The starting design is a helical minibinder of 71 residues, modelled against a bacterial SMP-30/gluconolactonase/LRE-like region domain-containing protein. All structures and binding effects described here come from computation, and none has been measured in a laboratory.

Target sequence: MHPRHALLLTMAAALLPGRAQSDLLVVLAKSDHEAALVDPVSLEVVARLPTGQGPHEVAVSPDGRRAYVSNYGAYAIFREGEKPAYDPGHSLTALDLERRAVADTFELGRFTSPHGIVVSRDGKRLWVTCEGAKAVLEIDAASGKPLKQWNTEQEVSHMLVVTPDERKLYVTNIRSGSVTVISRTDGTVRSITTGAGTEGIDLSPDGREVWVSNRGSNTLTVIGVEDDQVRAAIAAGAEMPIRVKFTPDGQQVWVSNARSRSVGVFDAARRRRIELIEVGAVPVGIQMSPDGSRAFVACSEDDLVTVIDVRERKVTGSFSPGREPDGMAWAVSPAPRDSAAARTPRATREPVTKPKPRPKRKPQ

Starting design: MSEKKRKAAEQMFKDLSKRIGPESLQLLKDLAKDVEQGKITSDEMVQDAAANLSEPELFIFLREIKKFMKQ

Predicted structure:
């Protein structure tokens, strides 16, 4: 980066009236019980917000103003000096990304171990897998109130996607080695056999295919959305493929291989691996920038997020968001609010942001 | 299996019982018994754990196995 550009950017931010708005990368630090808000350009942590225990997944509203975090509970990795605890989570944390504060905590009662989470296109609903109840909840995003539930009737229901028309949900079931398909229109629930340890899931940008990873059999399964039929089984070519993410243009599928310190890159149309990229230890969560130019890979055992240039397929940097990073989501800069909202003033509410212990010194 | 390794395994499962759910713990105990009996290999146990456990429980187990194998 040109030194003059860095100086000009700093001065421009200082001279703008009001707060400069930029995109945020939300990174969950599972062992810190926090959501780190990261400037995706500078890779600096700009805020740390408390969550419940063991946050695993995060979804951001389409307008970039809210994030919703699943507080799974129980620590994924034992670390020296931490108290071991088995405590299934029972809540979601709602974050206000504009204020950089916790907005609410949604209690889920008996629907424990929430994990996968998706926000509707209008931002008004959440869909959440609750492993402890073998269920998916539909939740009002403003109040946290459960609106509907479906039982998957499958074991260890973990992650989910929703079709673009929001008529169907696809849910991975690790122990059953299957995908549950839920019709929101008629309430039908059925399953599709996939492979051993079905966990990672993503939907193609055109809405036509669901790809899942089977971490116990080291394969991927492709399901057609039109007919819910298996279209392909693909060898991952590496150990423990655990997350799946399409590039925004739909041409590639990126797969983190948790026991191979690598990310596999697949040609989506040909359904073939075209590259393995070496990354850090135990890669899990993958997030793409909206323009598709960068991939962010949480290397949870190294407490790092690795940044990869998608075109060059080369690691370009890393940053430390906190301990045991995993779930990530991109928050686009929100559009300016209508000035009409200023005519109905609200009582001032103090932000619930407090400094957390500082992250480790930034790697250079 | 030596007495030293048996006691180390017992301690590992005692520690695991505080961090993973009872169904997953029982699965891991059953797999470990199958390894001891020669019915499966250690690699097969890891693959079966990868097929069955939730992600957080799997990573706790893999870390503990790594410690155990270094003894």
């Amino acid at each position: 980066m040109h030194p003059r550009h860095a100086l000009l950017l700093t001065m421009a931010a200082a001279l703008l009236p009001g707060r400069a708005q930029s995109d945020l990368l939300v990174v969950l630090a599972k062992s810190d019980h926090e959501a780190a808000l990261v400037d995706p350009v500078s890779l600096e942590v700009v805020a740390r917000l408390p969550t419940g225990q063991g946050p695993h997944e995060v979804a951001v509203s389409p307008d970039g103003r809210r994030a919703y975090v699943s507080n799974y509970g129980a620590y994924a990795i034992f670390r020296e000096g931490e108290k071991p605890a088995y405590d299934p989570g029972h809540s979601l944390t709602a974050l206000d990304l504009e204020r950089r504060a916790v907005a609410d905590t949604f209690e889920l009662g008996r629907f424990t171990s929430p994990h996968g989470i998706v926000v509707s296109r209008d931002g008004k609903r959440l869909w959440v897998t609750c492993e402890g109840a073998k269920a998916v909840l539909e939740i009002d995003a403003a109040s946290g109130k459960p609106l509907k539930q479906w039982n998957t009737e499958q074991e260890v229901s973990h992650m989910l996607v929703v079709t673009p028309d929001e008529r169907k949900l696809y849910v991975t079931n690790i122990r059953s080695g299957s995908v549950t398909v839920i019709s929101r229109t008629d309430g039908t629930v059925r399953s599709i056999t996939t492979g051993a340890g079905t966990e990672g899931i993503d939907l193609s940008p055109d809405g036509r295919e669901v790809w899942v990873s089977n971490r116990g059999s080291n394969t991927l399964t492709v399901i057609g959305v039109e007919d819910d039929q298996v279209r392909a089984a693909i060898a991952a070519g590496a150990e423990m493929p655990i997350r799946v993410k399409f590039t925004p243009d739909g041409q590639q599928v990126w797969v983190s291989n948790a026991r191979s310190r690598s990310v596999g890159v697949f040609d989506a149309a040909r359904r073939r691996r075209i590259e393995l990229i070496e990354v850090g230890a135990v890669p899990v969560g993958i997030q793409m920038s909206p323009d598709g130019s960068r991939a962010f890979v949480a290397c949870s055992e190294d407490d790092l997020v690795t940044v990869i240039d998608v075109r060059e397929r080369k690691v370009t940097g890393s940053f430390s968001p906190g301990r045991e990073p995993d779930g990530m989501a991109w928050a686009v800069s929100p559009a300016p609010r209508d000035s009409a909202a200023a005519r109905t003033p609200r009582a001032t509410r103090e932000p619930v942001t407090k400094p957390k212990p500082r992250p480790k010194r930034k790697p250079q | 299996m030596s007495e030293k390794k048996r006691k180390a395994a017992e301690q590992m499962f005692k520690d695991l019982s505080k961090r993973i759910g009872p169904e997953s713990l029982q699965l891991l105990k059953d797999l470990a018994k199958d390894v001891e009996q020669g019915k499966i290999t250690s690699d097969e146990m890891v693959q079966d754990a990868a097929a069955n456990l939730s992600e957080p429980e799997l990573f706790i187990f893999l870390r503990e196995i790594k410690k155990f194998m270094k003894q």

The binder sits on the target mainly through helices 3 and 4 and the loop between them. Its Glu55 forms salt bridges with the target's Lys30 and Arg243, while lying near the like-charged Glu199 and Asp326. Binder residues Ala50, Leu58 and Leu62 rest against the target's Met240, and the binder's Arg63 pairs with target Glu301. Helices 1 and 2 add a few further contacts.

The first mutant combines Glu23Lys, Ala50Leu and Leu62Tyr, and is predicted to bind much more weakly than the starting design. It cannot be placed reliably on the target. Lys23 puts a positive charge where glutamate paired with the target's Arg175, and the larger side chains at 50 and 62 may crowd target Met240.

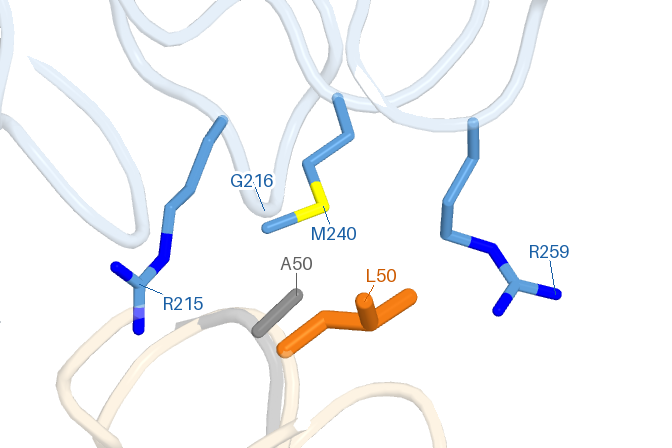
Ala50Leu beside target Arg215, Met240 and Arg259, with the old side chain in gray, the new one in orange and target residues in blue. Each close-up shows one of several predicted models, with close polar atoms joined by dashes; the description keeps to bonds found in a majority of the models.

Ala49Asn, Glu57Asp and Arg63Lys together are predicted to impair binding severely, leaving no dependable model of the complex. The binder's Ala49 and Glu57 only graze the target, whereas Arg63 meets target Ile77 and Glu301. Lysine keeps the charge, but may not reproduce arginine's reach and hydrogen bonding.

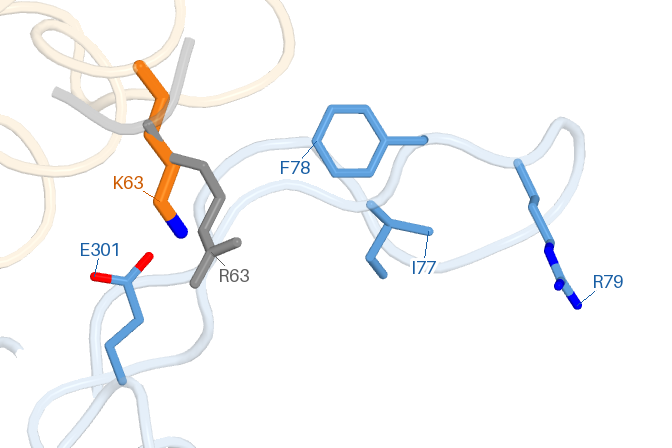
Arg63Lys near target Ile77, Phe78 and Glu301.

With Arg19Ala and Glu23Gln, predicted binding is about unchanged, so the starting design stays. The binder gives up close contact with target Phe78 and Pro84 and the salt bridge to target Arg175, while its Arg63 gains one to target Glu324. The lost contacts may be dispensable, or the gain may offset them.

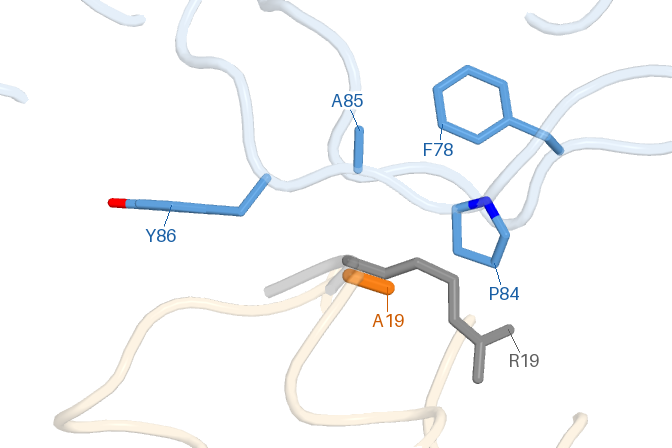
Arg19Ala near target Phe78, Pro84 and Tyr86.

A mutant carrying Ala51Lys, Glu55Pro and Leu58Pro is expected to be a far weaker binder. Its position on the target is uncertain. It removes Glu55's salt bridges and the leucine lying against target Arg215 and Met240. Proline also lacks a backbone NH, so it may distort helix 4, especially at 58.

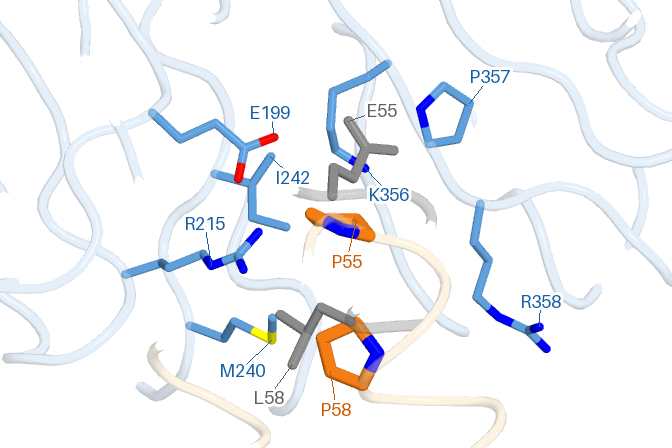
Glu55Pro and Leu58Pro with target Glu199, Arg215, Met240 and Ile242.

Gly21Ser, Ser54Thr and Pro56Gln yield a mutant predicted to bind much more tightly. Position 54 trades a hydrogen bond to target Tyr72 for contact with target Val156, which suits threonine's extra methyl group. Gln56 keeps proline's contact with Tyr72, and Ser21 only brushes the target. The binder's Glu55 loses its bridge to target Lys30, but now hydrogen-bonds to target His115 and rests against His158. Contacts with target Pro84 and Arg175 also drop away. The benefit may come from reseating the start of helix 4, though no single mutation can be credited. All three carry forward in the best design so far.

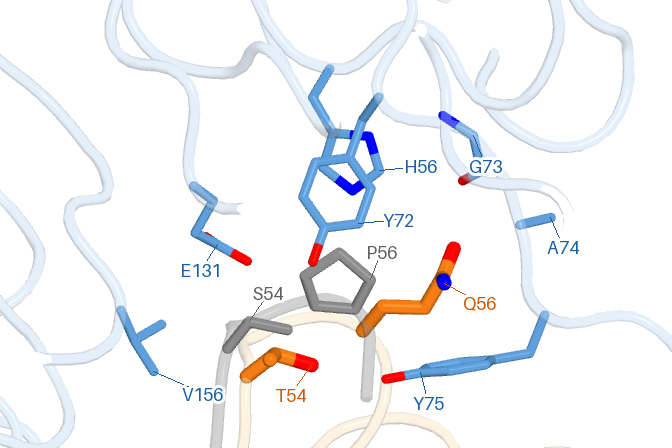
Pro56Gln and Ser54Thr among target His56, Tyr72 and Val156.

Adding Val46Trp and Ala50Ser is predicted to impair binding greatly. Trp46 lies against target Arg259, as valine did, and Ser50 adds a hydrogen bond to the backbone of target Arg215 but no longer rests against Met240. These modest differences do not explain so large a drop.

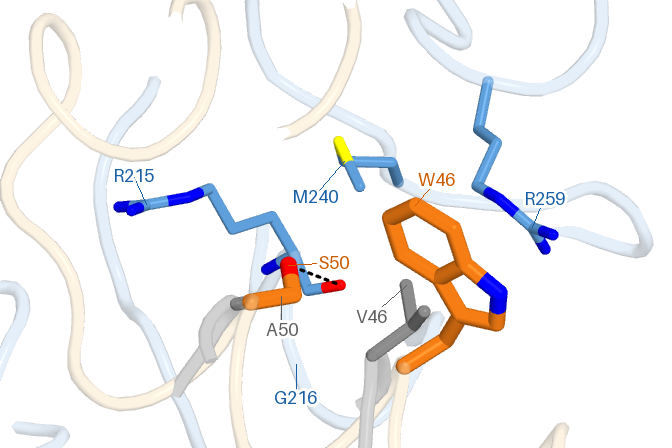
Ala50Ser and Val46Trp beside target Arg215, Met240 and Arg259.

The next mutant, with Glu23Gln, Ala49Trp and Glu55Asn, is expected to be a much weaker binder. No trustworthy complex emerges. Gln23 already appeared in a neutral mutant, which points toward the other mutations. Asparagine may be too short to replace Glu55's links to target His115 and Arg243, and tryptophan may not fit near target Arg215.

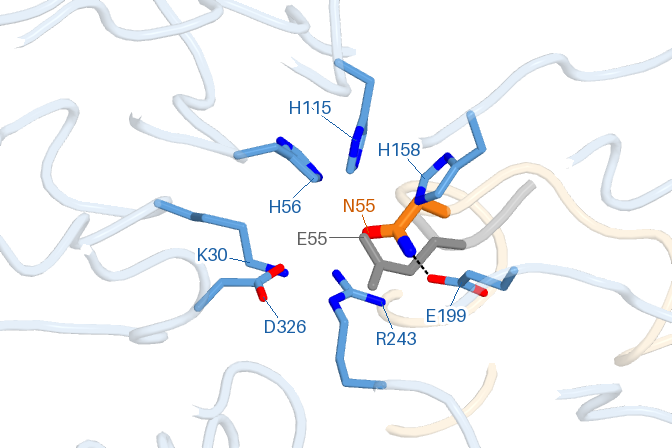
Glu55Asn among target His115, His158, Glu199 and Arg243.

Ile20Val, Gln47Asn, Phe59Leu and Lys66Met are together predicted to improve binding. Met66 settles against target Glu301, where lysine made no lasting contact. Leu59 meets target Ile242, Val282 and Val284 more lightly than phenylalanine did, and positions 20 and 47 remain marginal. The binder's Glu23 loses its salt bridge, but Glu55 gains a hydrogen bond to target His158, and Thr54's backbone gains one to target Arg215. The smaller residue at 59 may let this region seat better. All four mutations join the best design so far.

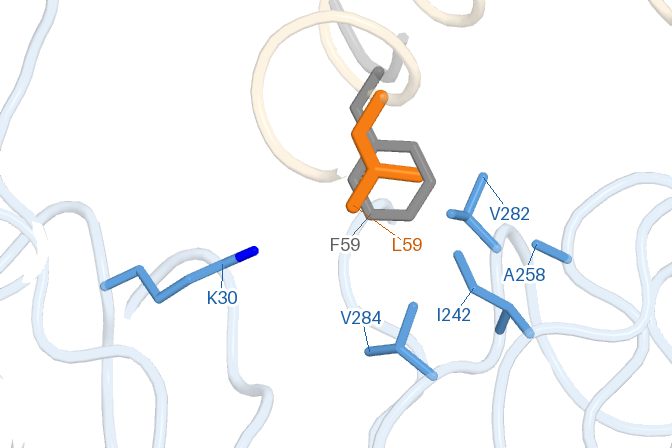
Phe59Leu facing target Ile242, Val282 and Val284.

Predicted binding is far weaker with Arg19Val, Pro22Gln and Ala50Arg, and the binder finds no clear placement. Positions 19 and 22 had little or no target contact. Ala50, however, lies directly against the target's Arg215, where another arginine would plausibly bring both crowding and charge repulsion.

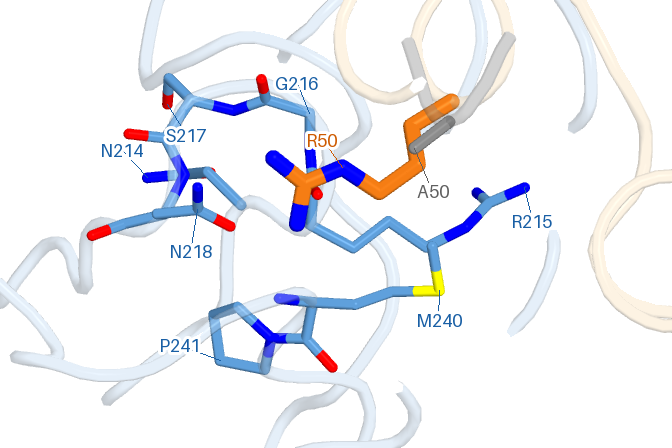
Ala50Arg, laid onto the earlier design's pose, near target Arg215, Gly216 and Met240.

Asn52Gln, Leu53Tyr and Leu59Tyr make a mutant that is predicted to bind much more weakly. Its binding mode is unresolved. In the best design so far, the backbones of Asn52 and Leu53 hydrogen-bond to target Arg175 and Arg215, respectively, and larger side chains could disturb that geometry. Tyr59 also brings a hydroxyl toward a largely nonpolar patch.

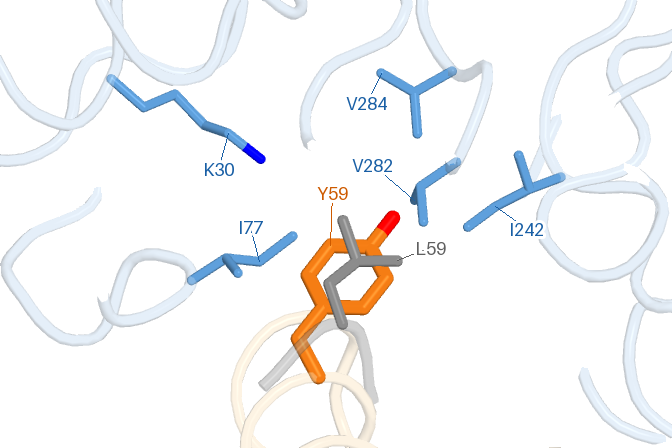
Leu59Tyr near target Lys30, Ile242, Val282 and Val284.

The combination of Lys18His, Arg63Asn and Met66Tyr is expected to be a weaker binder. Position 18 shifts from target Ile77 to Pro84. Short, neutral Asn63 loses arginine's salt bridges to target Glu301 and Glu324, and Tyr66 fails to keep methionine's contact with Glu301. Losing the grip on these acidic residues is the likeliest cause.

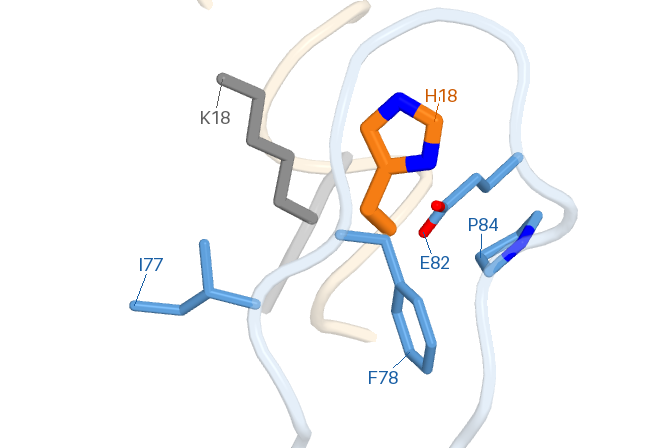
Lys18His near target Ile77, Phe78 and Pro84.

Leu53Met, Leu62Glu and Met66Ala are predicted to impair binding sharply, and the complex cannot be modelled with confidence. Glu62 puts a charge where leucine covered the target's nonpolar Met240, while Ala66 is probably too short to reach target Glu301.

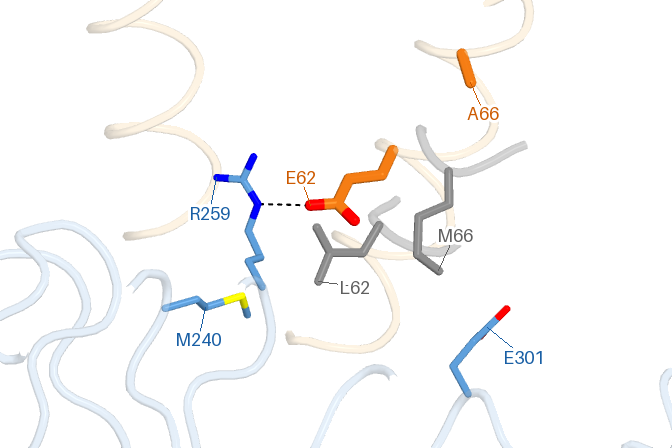
Leu62Glu and Met66Ala with target Met240, Arg259 and Glu301.

A mutant with Lys18Thr, Ser21Val, Val46Asp and Glu55Val is predicted to bind far more weakly. It has no convincing position on the target. Val55 cannot supply the side-chain hydrogen bonds that glutamate made to target His115 and His158. Asp46 might pair with target Arg259, but could also be repelled by target Glu239.

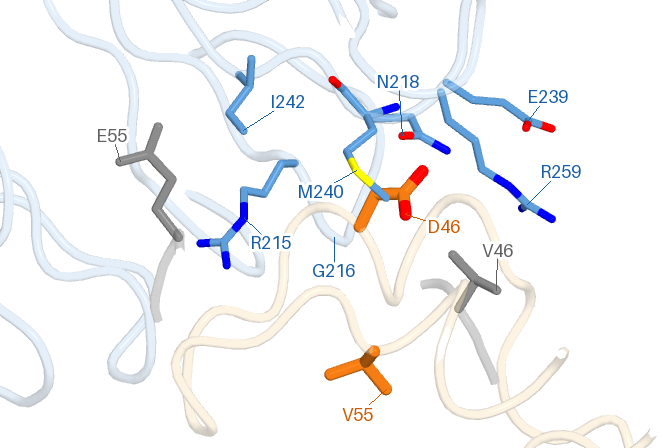
Glu55Val and Val46Asp, laid onto the earlier design's pose, with target Glu239, Met240, Ile242 and Arg259.

With Glu55Lys, Gln56Leu and Arg63Trp, the design is expected to be a much weaker binder, with no settled placement. Lys55 could complement the target's Glu199 and Asp326, but it also brings a positive charge toward target Arg243. Leu56 removes a polar group, and Trp63 cannot form arginine's salt bridges.

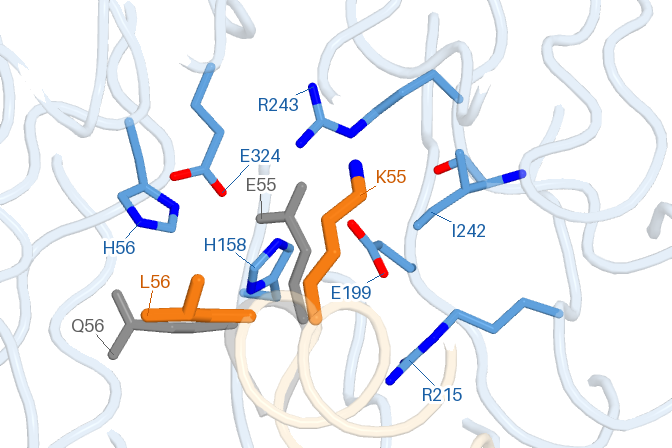
Glu55Lys and Gln56Leu, laid onto the earlier design's pose, among target His56, Glu199, Arg243 and Glu324.

Val46Tyr with Glu55His is predicted to improve binding. Tyr46 keeps the contact with target Arg259 and extends to Met240. His55 gives up glutamate's bonds to target His115, His158 and Arg243, but hydrogen-bonds to target Glu199 and Asp326 and lies against His158 and Val284. Turning like-charged neighbours into partners plausibly helps, although the two mutations are not tested separately. Elsewhere, the binder's Asn47 and Gln56 gain hydrogen bonds to target Asn218 and Lys30, respectively, while Thr54 loses its backbone bond and Gln56 leaves target Tyr72. Both mutations are kept in the best design so far.

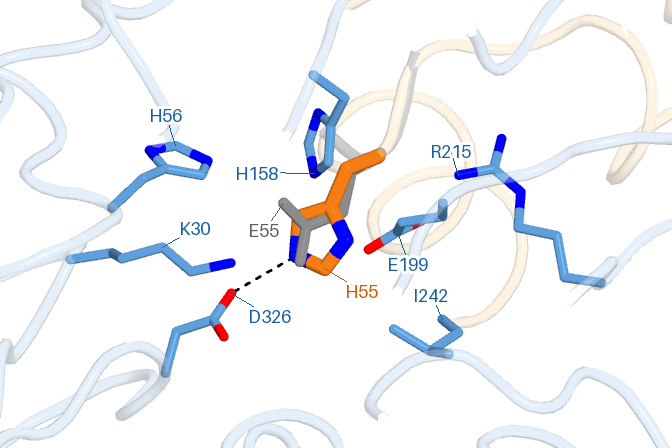
Glu55His among target His158, Glu199 and Asp326.

The mutant carrying Arg19Phe, Val20Ala, Asp43Ala and Leu62Met is predicted to bind more weakly. Phe19 gains contact with target Tyr75, and Met62 spreads from target Met240 to Ala258, Arg259 and Val282. However, Ala20 drops a faint contact, and Ala43 loses aspartate's salt bridge to target Arg259, which may outweigh the added packing.

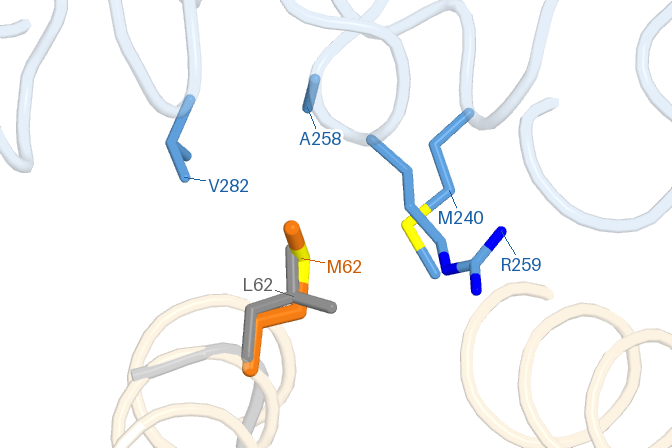
Leu62Met against target Met240, Ala258, Arg259 and Val282.

The best design overall carries Ile20Val, Gly21Ser, Val46Tyr, Gln47Asn, Ser54Thr, Glu55His, Pro56Gln, Phe59Leu and Lys66Met. Its interface is modelled confidently, and it is predicted to bind much more tightly than the starting design.

Final design: MSEKKRKAAEQMFKDLSKRVSPESLQLLKDLAKDVEQGKITSDEMYNDAAANLTHQELLIFLREIMKFMKQ

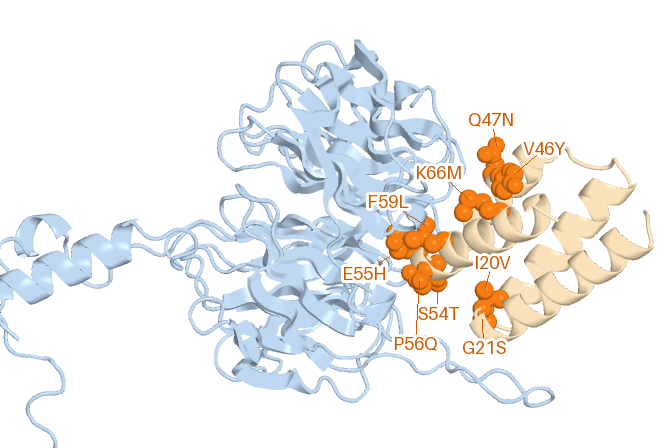
The final complex, with the target in pale blue, the binder in pale orange and side chains that differ from the start as orange spheres.

For this target, the predictions favor an interface carried by helices 3 and 4 and their connecting loop, though mutations tested in groups leave individual roles inferred. At the polar centre, they favor His55 bonding to target Glu199 and Asp326, and Gln56 bonding to target Lys30, His56 and Glu324. Around the target's Met240, they favor nonpolar surface from Tyr46, Ala50, Leu58 and Leu62, with Thr54 against target Val156 and Leu59 against target Val284. The binder's Asp43 and Arg63 supply complementary charges for target Arg259 and for target Glu301 and Glu324, respectively. Met66 and Asn47 add contacts, while the backbones of binder residues 50, 52 and 53 engage target Arg215 and Arg175.

The predictions argue against enlarging binder position 50, putting a charge or an aromatic ring at 62, replacing Arg63, or introducing prolines at 55 and 58. Position 55 appears to need a side chain shaped for its polar partners: histidine and glutamate occur in the favored designs, whereas asparagine, valine and lysine occur only in mutants predicted to bind much more weakly.